# A nanobody against a heavy metal transport/detoxification protein

A tyrosine on one of the target's helices stood at the centre of this site, surrounded by phenylalanines from the starting nanobody. The same helix carried a lysine and an arginine, and a nearby strand offered a valine, a glutamate and another arginine. The target was a heavy metal transport/detoxification protein from Planctomycetia, and the binder a 118-residue nanobody (VHH).

Target sequence: MSLLSRRSLLLAAAALTIAGLGSSVEARAESPAITYTTIQVKSMHCDACAKKIARKLYAIPGVVEVRADVPKNIAYVVPQKDKVLSPKQMWEAVEAAGFPVASLTGPTGTFQTKPR

Starting nanobody: QVQLVESGGGLVQAGGSLRLSCAASGFTPSIDLMAWFRRAPGKEREFVAAIWWSDGDPFYTDSVKGRFTISRDHAKNTVSLQMNSLRPEDTAVYYCATHLRRSFDRYWGQGTRVTVSA

Predicted structure:
Amino acid sequence: MSLLSRRSLLLAAAALTIAGLGSSVEARAESPAITYTTIQVKSMHCDACAKKIARKLYAIPGVVEVRADVPKNIAYVVPQKDKVLSPKQMWEAVEAAGFPVASLTGPTGTFQTKPR
Amino acid sequence: QVQLVESGGGLVQAGGSLRLSCAASGFTPSIDLMAWFRRAPGKEREFVAAIWWSDGDPFYTDSVKGRFTISRDHAKNTVSLQMNSLRPEDTAVYYCATHLRRSFDRYWGQGTRVTVSA
């Protein structure tokens, strides 16, 4: 019976600690997801356009990143963890940069016209 | 590995000046923008200033325009923030941040404390 030493390891591994500590499931189930906002701009033709838009969006409290896909006319707005940004503020920031918005999609919904 | 290291924080009287520096390593060749954010006690992190890496185009939050100047040394991958005419409300931990052209990952430094006494 050359396997008797392995039985000591099984007893020392005591399944008791595994059954009592399912807390990892609790932590994962309660972690909030970071959700960014996608803004379709009607016309964002160049990097300078994207920079103007980014400047206005960074002024919104809780914005930590702004990205642009110039060929697709899309701006992405990343909030601080657990912050829900106002769709109205983001829409108005892009307008204040001089660019009309076609749509805005975020965690509170999709808007085809300026949110109230 | 990607690292951002801030320096230059300290204690200064109102009306004084400080120069913050941030050295970036591990980012070749993909840095798009470098920025400074700050967190005052009991407040959310707020944007202060940023600079586009390729052309050195800077921009600022309104409360620091005319007082703070962001600049970059493209060759050394270093960004600096010259802070003049400091006010007590500028008291915060200042964080260097960057984002890369091809990744949504944003990298943060550990922060440098700035205290402005009345």
């Amino acid at each position: 019976m050359s396997l008797l030493s392995r039985r000591s390891l099984l007893l020392a591994a005591a399944a008791l600690t595994i059954a009592g500590l399912g807390s990892s499931v609790e932590a994962r189930a309660e972690s909030p997801a970071i959700t960014y906002t996608t803004i379709q701009v009607k016309s964002m033709h160049c990097d300078a356009c994207a920079k103007k838009i980014a400047r206005k969006l960074y002024a919104i409290p809780g914005v930590v990143e702004v990205r642009a896909d110039v060929p697709k006319n899309i701006a992405y707005v990343v909030p601080q963890k657990d912050k829900v940004l106002s769709p109205k503020q983001m829409w108005e920031a892009v307008e204040a940069a001089g660019f009309p918005v076609a749509s805005l999609t975020g965690p509170t919904g999709t808007f085809q016209t300026k949110p109230r | 590995q990607v690292q951002l290291v801030e320096s230059g924080g300290g204690l200064v009287q109102a009306g004084g000046s400080l120069r913050l520096s941030c050295a970036a390593s591990g980012f070749t060749p993909s840095i798009d923008l470098m920025a400074w954010f700050r967190r005052a006690p009991g407040k959310e992190r707020e944007f202060v200033a940023a600079i586009w890496w390729s052309d050195g185009d800077p921009f600022y939050t309104d409360s620091v325009k005319g007082r703070f100047t962001i600049s970059r040394d493209h060759a050394k991958n270093t960004v600096s923030l010259q802070m003049n005419s400091l006010r007590p409300e500028d008291t915060a931990v200042y964080y260097c941040a960057t984002h890369l052209r091809r990744s949504f990952d944003r990298y943060w430094g550990q922060g440098t404390r700035v205290t402005v006494s009345a």

Nothing here was measured in an experiment; structures and binding effects alike were predicted by computation. Residues are numbered sequentially along each chain, without an antibody numbering scheme. Each step altered the parent sequence, meaning the best design up to that point, and was compared with it.

## CDR2 at the helix, CDR3 at the strand

Step 1 combined W52Y/H99Y. The binder's Trp52, in CDR2, lay against target Lys51, while His99, in CDR3, touched target Glu65 and Arg67 and hydrogen-bonded to the latter. Upon these substitutions, the complex was predicted to form less readily. Tyr52 still met Lys51, but Tyr99 left Arg67, keeping Glu65 and bonding to the backbone of target Val64. The nanobody shifted, and its Phe104 lost target Tyr76. This step alone could not show which substitution was responsible.

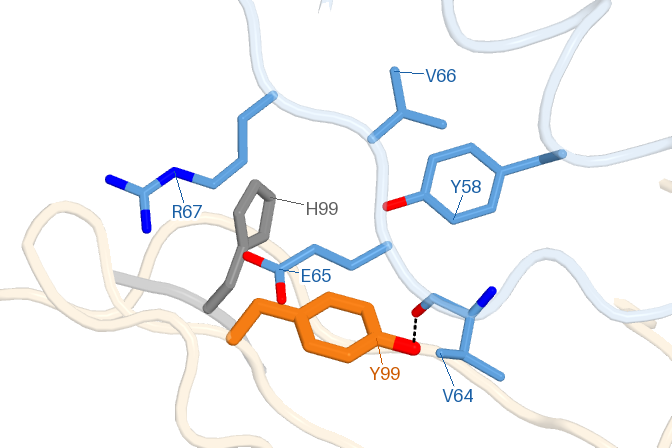
H99Y near target Tyr58, Val64, Glu65 and Arg67, with the old side chain gray, the new one orange and target residues blue. Dashes in these pictures mark polar contacts in a single prediction; the description keeps to bonds found in a majority of the models.

Step 2, D55Y/H99A, replaced a CDR2 aspartate that formed a salt bridge with target Lys51, along with the histidine beside target Glu65 and Arg67. Binding was computed for the pair, which hurt it severely. The variant could not be placed reliably on the target. Removing a charge pair while shortening a contacting side chain may have weakened both loops' hold.

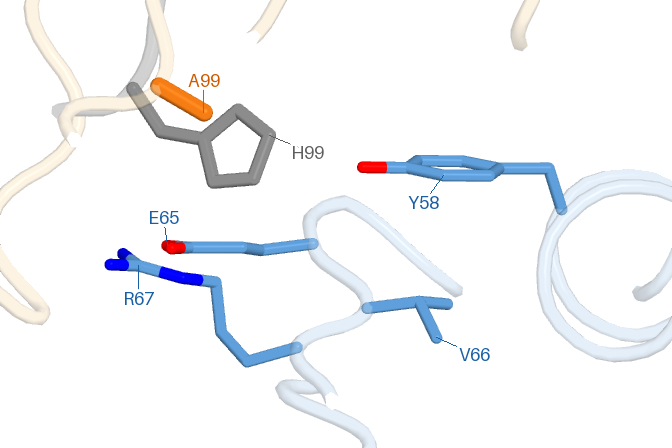
H99A, overlaid on the earlier pose, with target Tyr58, Glu65 and Arg67.

Step 3 made H99Y alone, at the same histidine. In this variant, predicted recognition of the target was about equal to that of the parent sequence, which was retained. Tyr99 again touched target Glu65 and bonded to the Val64 backbone. As the nanobody moved, its Leu33 reached target Tyr58 and its Asp57 lost a salt bridge to target Lys51, so gains and losses may have cancelled. The comparison pointed to W52Y as the likely liability in step 1.

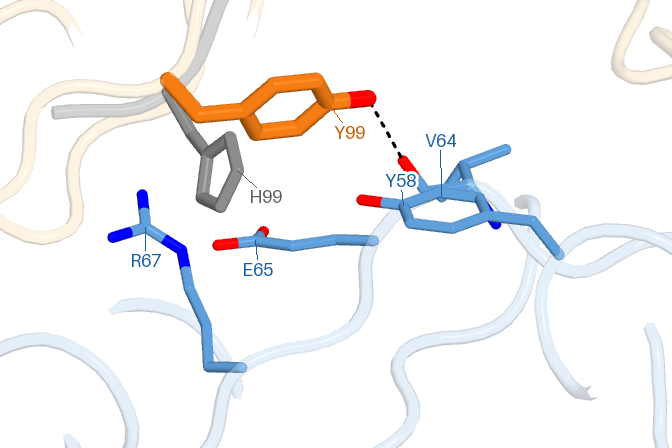
H99Y with target Tyr58, Val64, Glu65 and Arg67, the old binder overlaid on the new pose.

Step 4, L100I, changed a CDR3 leucine whose backbone hydrogen-bonded to target Arg67. Placed in the parent sequence, it seemed inconsequential for predicted binding and was not kept. The bond survived a shift in pose, plausibly because either residue offers the same main chain.

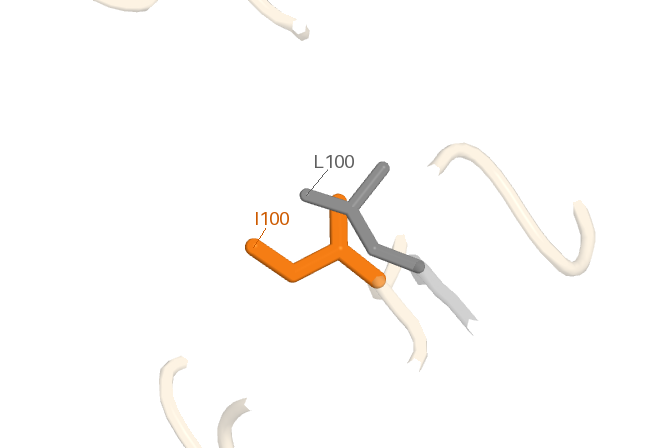
L100I, with no target residue near enough to be drawn.

## CDR3 beside target Glu65 and Arg67

Step 5, S103R, replaced a serine that also bonded to target Arg67 through its backbone. Upon this substitution, the modelled complex formed more readily, and the variant became the parent sequence. Arg103 kept the backbone bond and came close to target Arg28. Like charges ordinarily repel, so these contacts did not explain the gain.

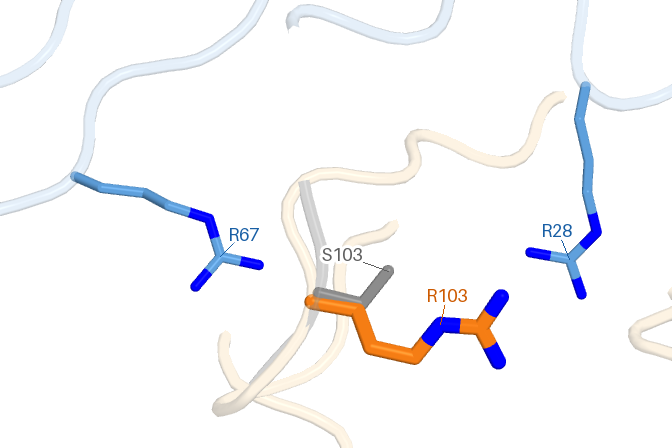
S103R with target Arg28 and Arg67, the old binder overlaid on the new pose.

Step 6, R103T/R106V, replaced that new arginine and the binder's Arg106, which then rested against target Val64, Glu65 and Val78. When evaluated, the pair helped predicted binding, and both substitutions were carried forward. Thr103 preserved the backbone bond to target Arg67, while Val106 touched Glu65 and made a main-chain hydrogen bond with the backbone of target Glu30. In a shifted pose, binder Leu4, Asp105 and Tyr107 met target Ala27, Ser31 and Ala29, respectively. Shedding positive charge near the target's arginines may have helped, as may the added contacts, but neither substitution could be credited alone.

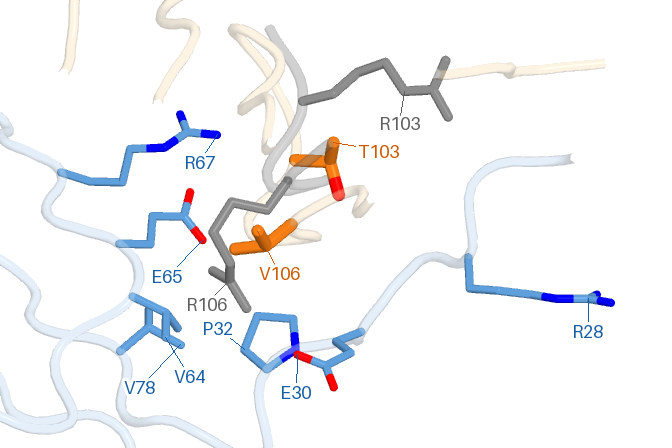
R103T/R106V among target Arg28, Glu30, Val64, Glu65, Arg67 and Val78.

## CDR2 beside target Lys51 and Arg55

Step 7, W52F, shrank the ring that now covered target Lys51 and Ala54. In this variant, modelled recognition was poorer than in the parent sequence. Phe52 reached only Lys51, and binder Trp108 lost a contact with target Glu30. Tryptophan's broader ring probably covered this part of the helix better, a reading that also fitted W52Y.

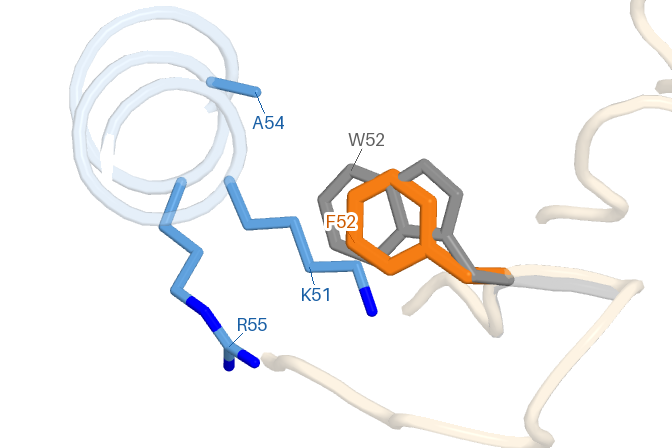
W52F beside target Lys51, Ala54 and Arg55.

Step 8, D57W, removed an aspartate that formed salt bridges with target Lys51 and Arg55. In the parent sequence, this substitution appeared unfavorable to predicted binding. Trp57 leaned against Lys51, and framework Glu44 no longer nestled against target Lys83. Nonpolar contact apparently could not fully replace a negative charge between basic side chains.

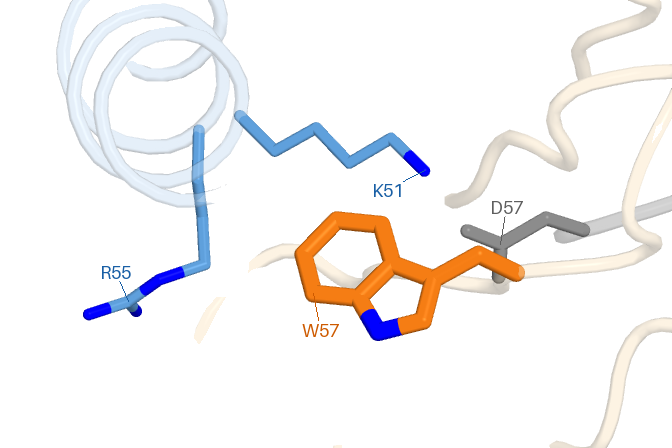
D57W beside target Lys51 and Arg55.

## Around target Tyr58, between helix and strand

Step 9 returned to H99Y in the remodelled CDR3. By then His99 touched target Tyr58 and Glu65, with hydrogen bonds to Tyr58 and the Val64 backbone. Upon substitution, the complex was expected to form more readily, and Tyr99 entered the parent sequence. It kept the Val64 bond and lay against target Glu65 and Arg67, while binder Leu33 gained contact with Tyr58. Elsewhere, binder Arg101 lost its backbone bond to Arg67, and binder Phe104 and Gln110 parted from target Tyr36 and Val25.

The same substitution had been neutral in step 3, where its ring missed Arg67. The intervening changes at binder positions 103 and 106 may have seated the loop to suit tyrosine, showing why a substitution has to be judged in its context.

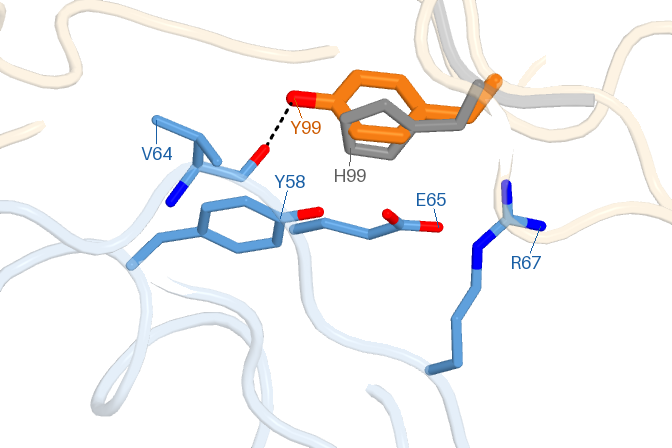
H99Y beside target Tyr58, Val64, Glu65 and Arg67.

Step 10, D57R, reversed the charge of the aspartate paired with target Lys51 and Arg55. Binding was modelled for this substitution, which hurt it greatly. No dependable arrangement of the complex emerged. Repulsion from the basic helix was a reasonable explanation.

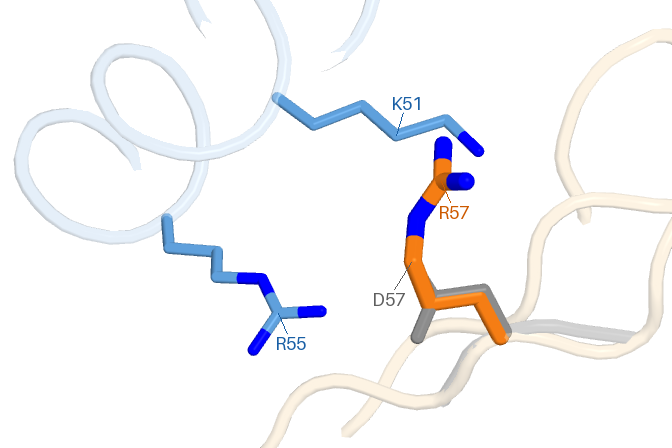
D57R, overlaid on the earlier pose, with target Lys51 and Arg55.

Step 11, D57N, exchanged the same salt-bridging aspartate for a neutral amide of similar size. In this variant, predicted recognition was far poorer than in the parent sequence, and placement was again uncertain. Since shape had hardly changed, the negative charge itself seemed to matter. Tryptophan's milder penalty, in an earlier parent, may have reflected partial compensation through its contact with target Lys51.

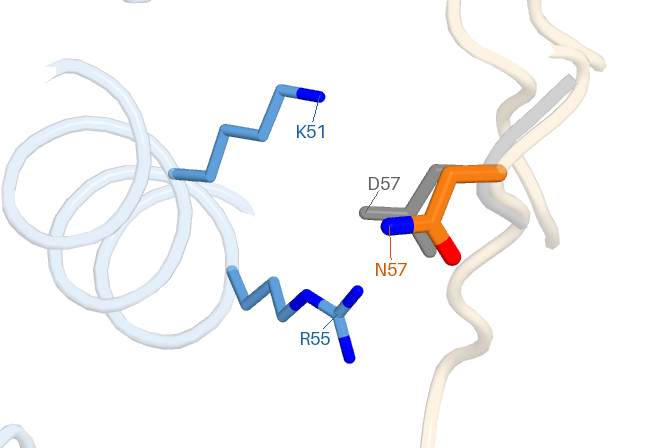
D57N, overlaid on the earlier pose, with target Lys51 and Arg55.

## The CDR3 backbone and the aromatic side chains

Step 12, L100T, put a small polar side chain on the residue whose backbone held target Arg67. Placed in the parent sequence, it seemed to make little difference to computed binding, and leucine stayed. Thr100 made the same bond, again suggesting that the main chain did the work.

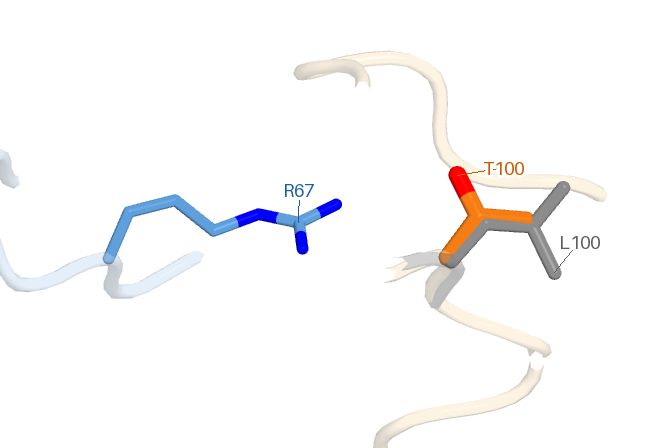
L100T with target Arg67, the old binder overlaid on the new pose.

Step 13, Y99W, enlarged the side chain that bonded to the target's Val64 backbone and touched Glu65 and Arg67. Upon this substitution, the complex was predicted to form much less readily. Trp99 kept the bond and the Glu65 contact but met target Tyr58 in place of Arg67. These contacts hardly explained so large a loss; the bulkier ring may have fitted poorly.

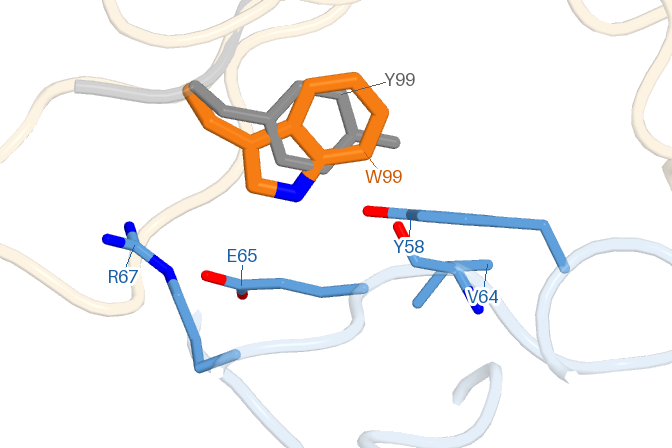
Y99W with target Tyr58, Val64, Glu65 and Arg67, the old binder overlaid on the new pose.

Step 14 repeated L100I, with the leucine's backbone still bonded to target Arg67. On evaluation, it neither helped nor hurt predicted binding and was not adopted. The bond persisted as the pose moved. Binder Tyr99 and Phe104 reached target Tyr58 and Val78, respectively, and binder Asp105 made a backbone bond to Arg67. Extra contacts in a model thus did not guarantee a better design.

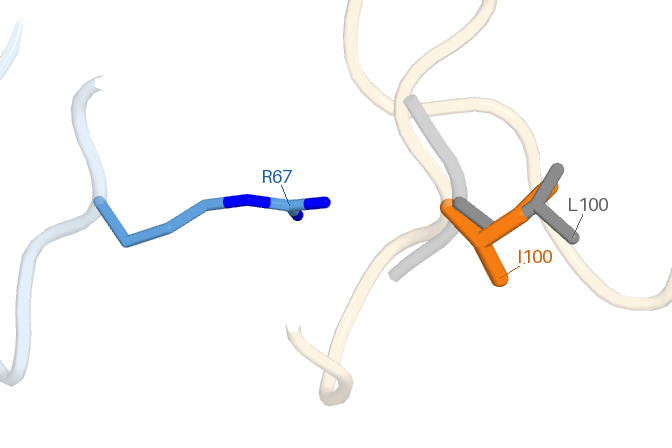
L100I beside target Arg67.

Step 15, F59L/L100F, changed the CDR2 phenylalanine lying against target Arg55 and Tyr58, together with the leucine bonded to target Arg67. In this variant, computed recognition was far poorer than in the parent sequence, and no trustworthy pose was found. Losing the ring beside Tyr58 was one plausible cause and crowding at binder position 100 another, but neither substitution was tried separately.

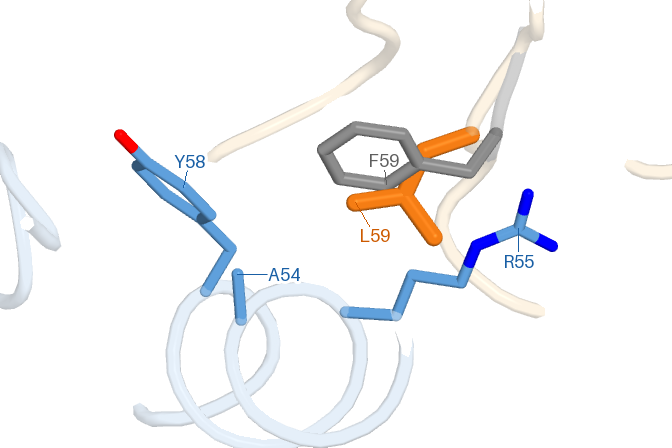
F59L, overlaid on the earlier pose, with target Ala54, Arg55 and Tyr58.

Step 16, F104M, replaced a CDR3 ring that touched target Glu65, Arg67 and Tyr76. Within the parent sequence, it appeared inconsequential for predicted binding, and phenylalanine was retained. Met104 kept only Arg67, while binder Tyr99 gained target Tyr58 and binder Asp105 gained a backbone bond to Arg67. These adjustments may have offset the missing ring.

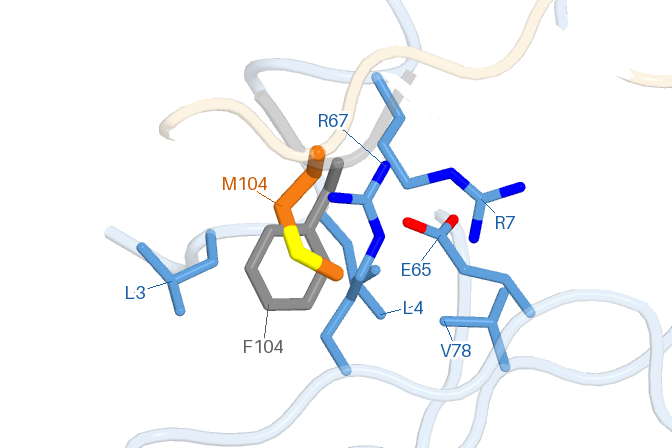
F104M with target Leu3, Leu4, Arg7, Glu65, Arg67 and Val78, the old binder overlaid on the new pose.

Step 17, W52T/T103Y, replaced the tryptophan against target Lys51 and the threonine whose backbone bonded to target Arg67. Upon these substitutions, the modelled complex formed far less readily, and its geometry could not be settled. Losing tryptophan was a likely contributor given step 7, although a cost from Tyr103 could not be excluded.

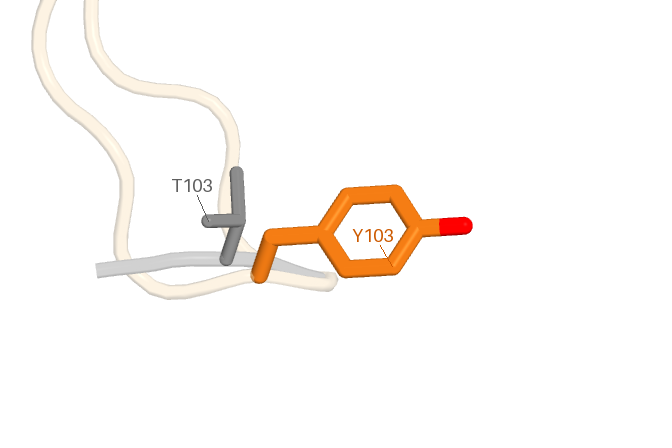
T103Y, overlaid on the earlier pose, with no target residue near enough to be drawn.

## The whole interface

The best design was the one from step 9. It differed from the start by H99Y/S103T/R106V, was predicted to bind far better, and had a confidently modelled interface.

Final nanobody: QVQLVESGGGLVQAGGSLRLSCAASGFTPSIDLMAWFRRAPGKEREFVAAIWWSDGDPFYTDSVKGRFTISRDHAKNTVSLQMNSLRPEDTAVYYCATYLRRTFDVYWGQGTRVTVSA

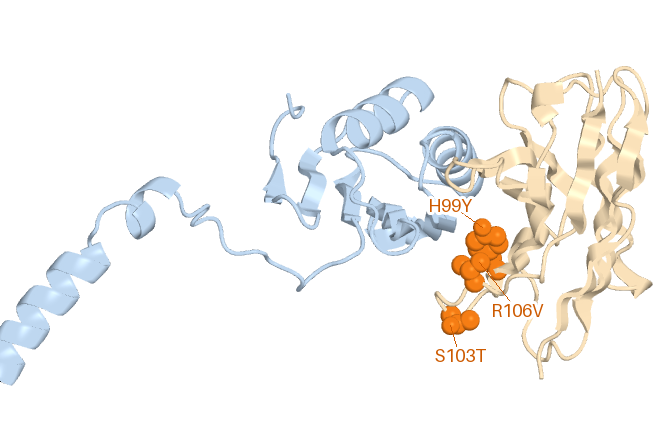
The final complex, with the target pale blue, the binder pale orange and side chains that differ from the start as orange spheres.

At the target's helix, the predictions favored negative charge and broad rings. Binder Asp55 and Asp57 paired with target Lys51, Asp57 also reached Arg55, and binder Trp52 lay along Lys51. Target Tyr58 was enclosed by binder Leu33, Phe37, Phe47 and Phe59. The framework also met target Val64 through Phe37 and Trp108, and target Lys83 through Glu44, though these positions were never varied.

At the strand, the predictions favored a CDR3 with the small, uncharged pair Thr103 and Val106 and, in that setting, Tyr99 bonded to the target's Val64 backbone. Binder positions 100 and 103 held target Arg67 through their main chains. Position 100 accepted leucine, isoleucine or threonine, and position 104 phenylalanine or methionine.

The predictions argued against removing the binder's negative charge at 57, shrinking its ring at 52 or placing tryptophan at 99. They also counselled keeping Asp55 and Phe59, although that evidence came only from paired substitutions.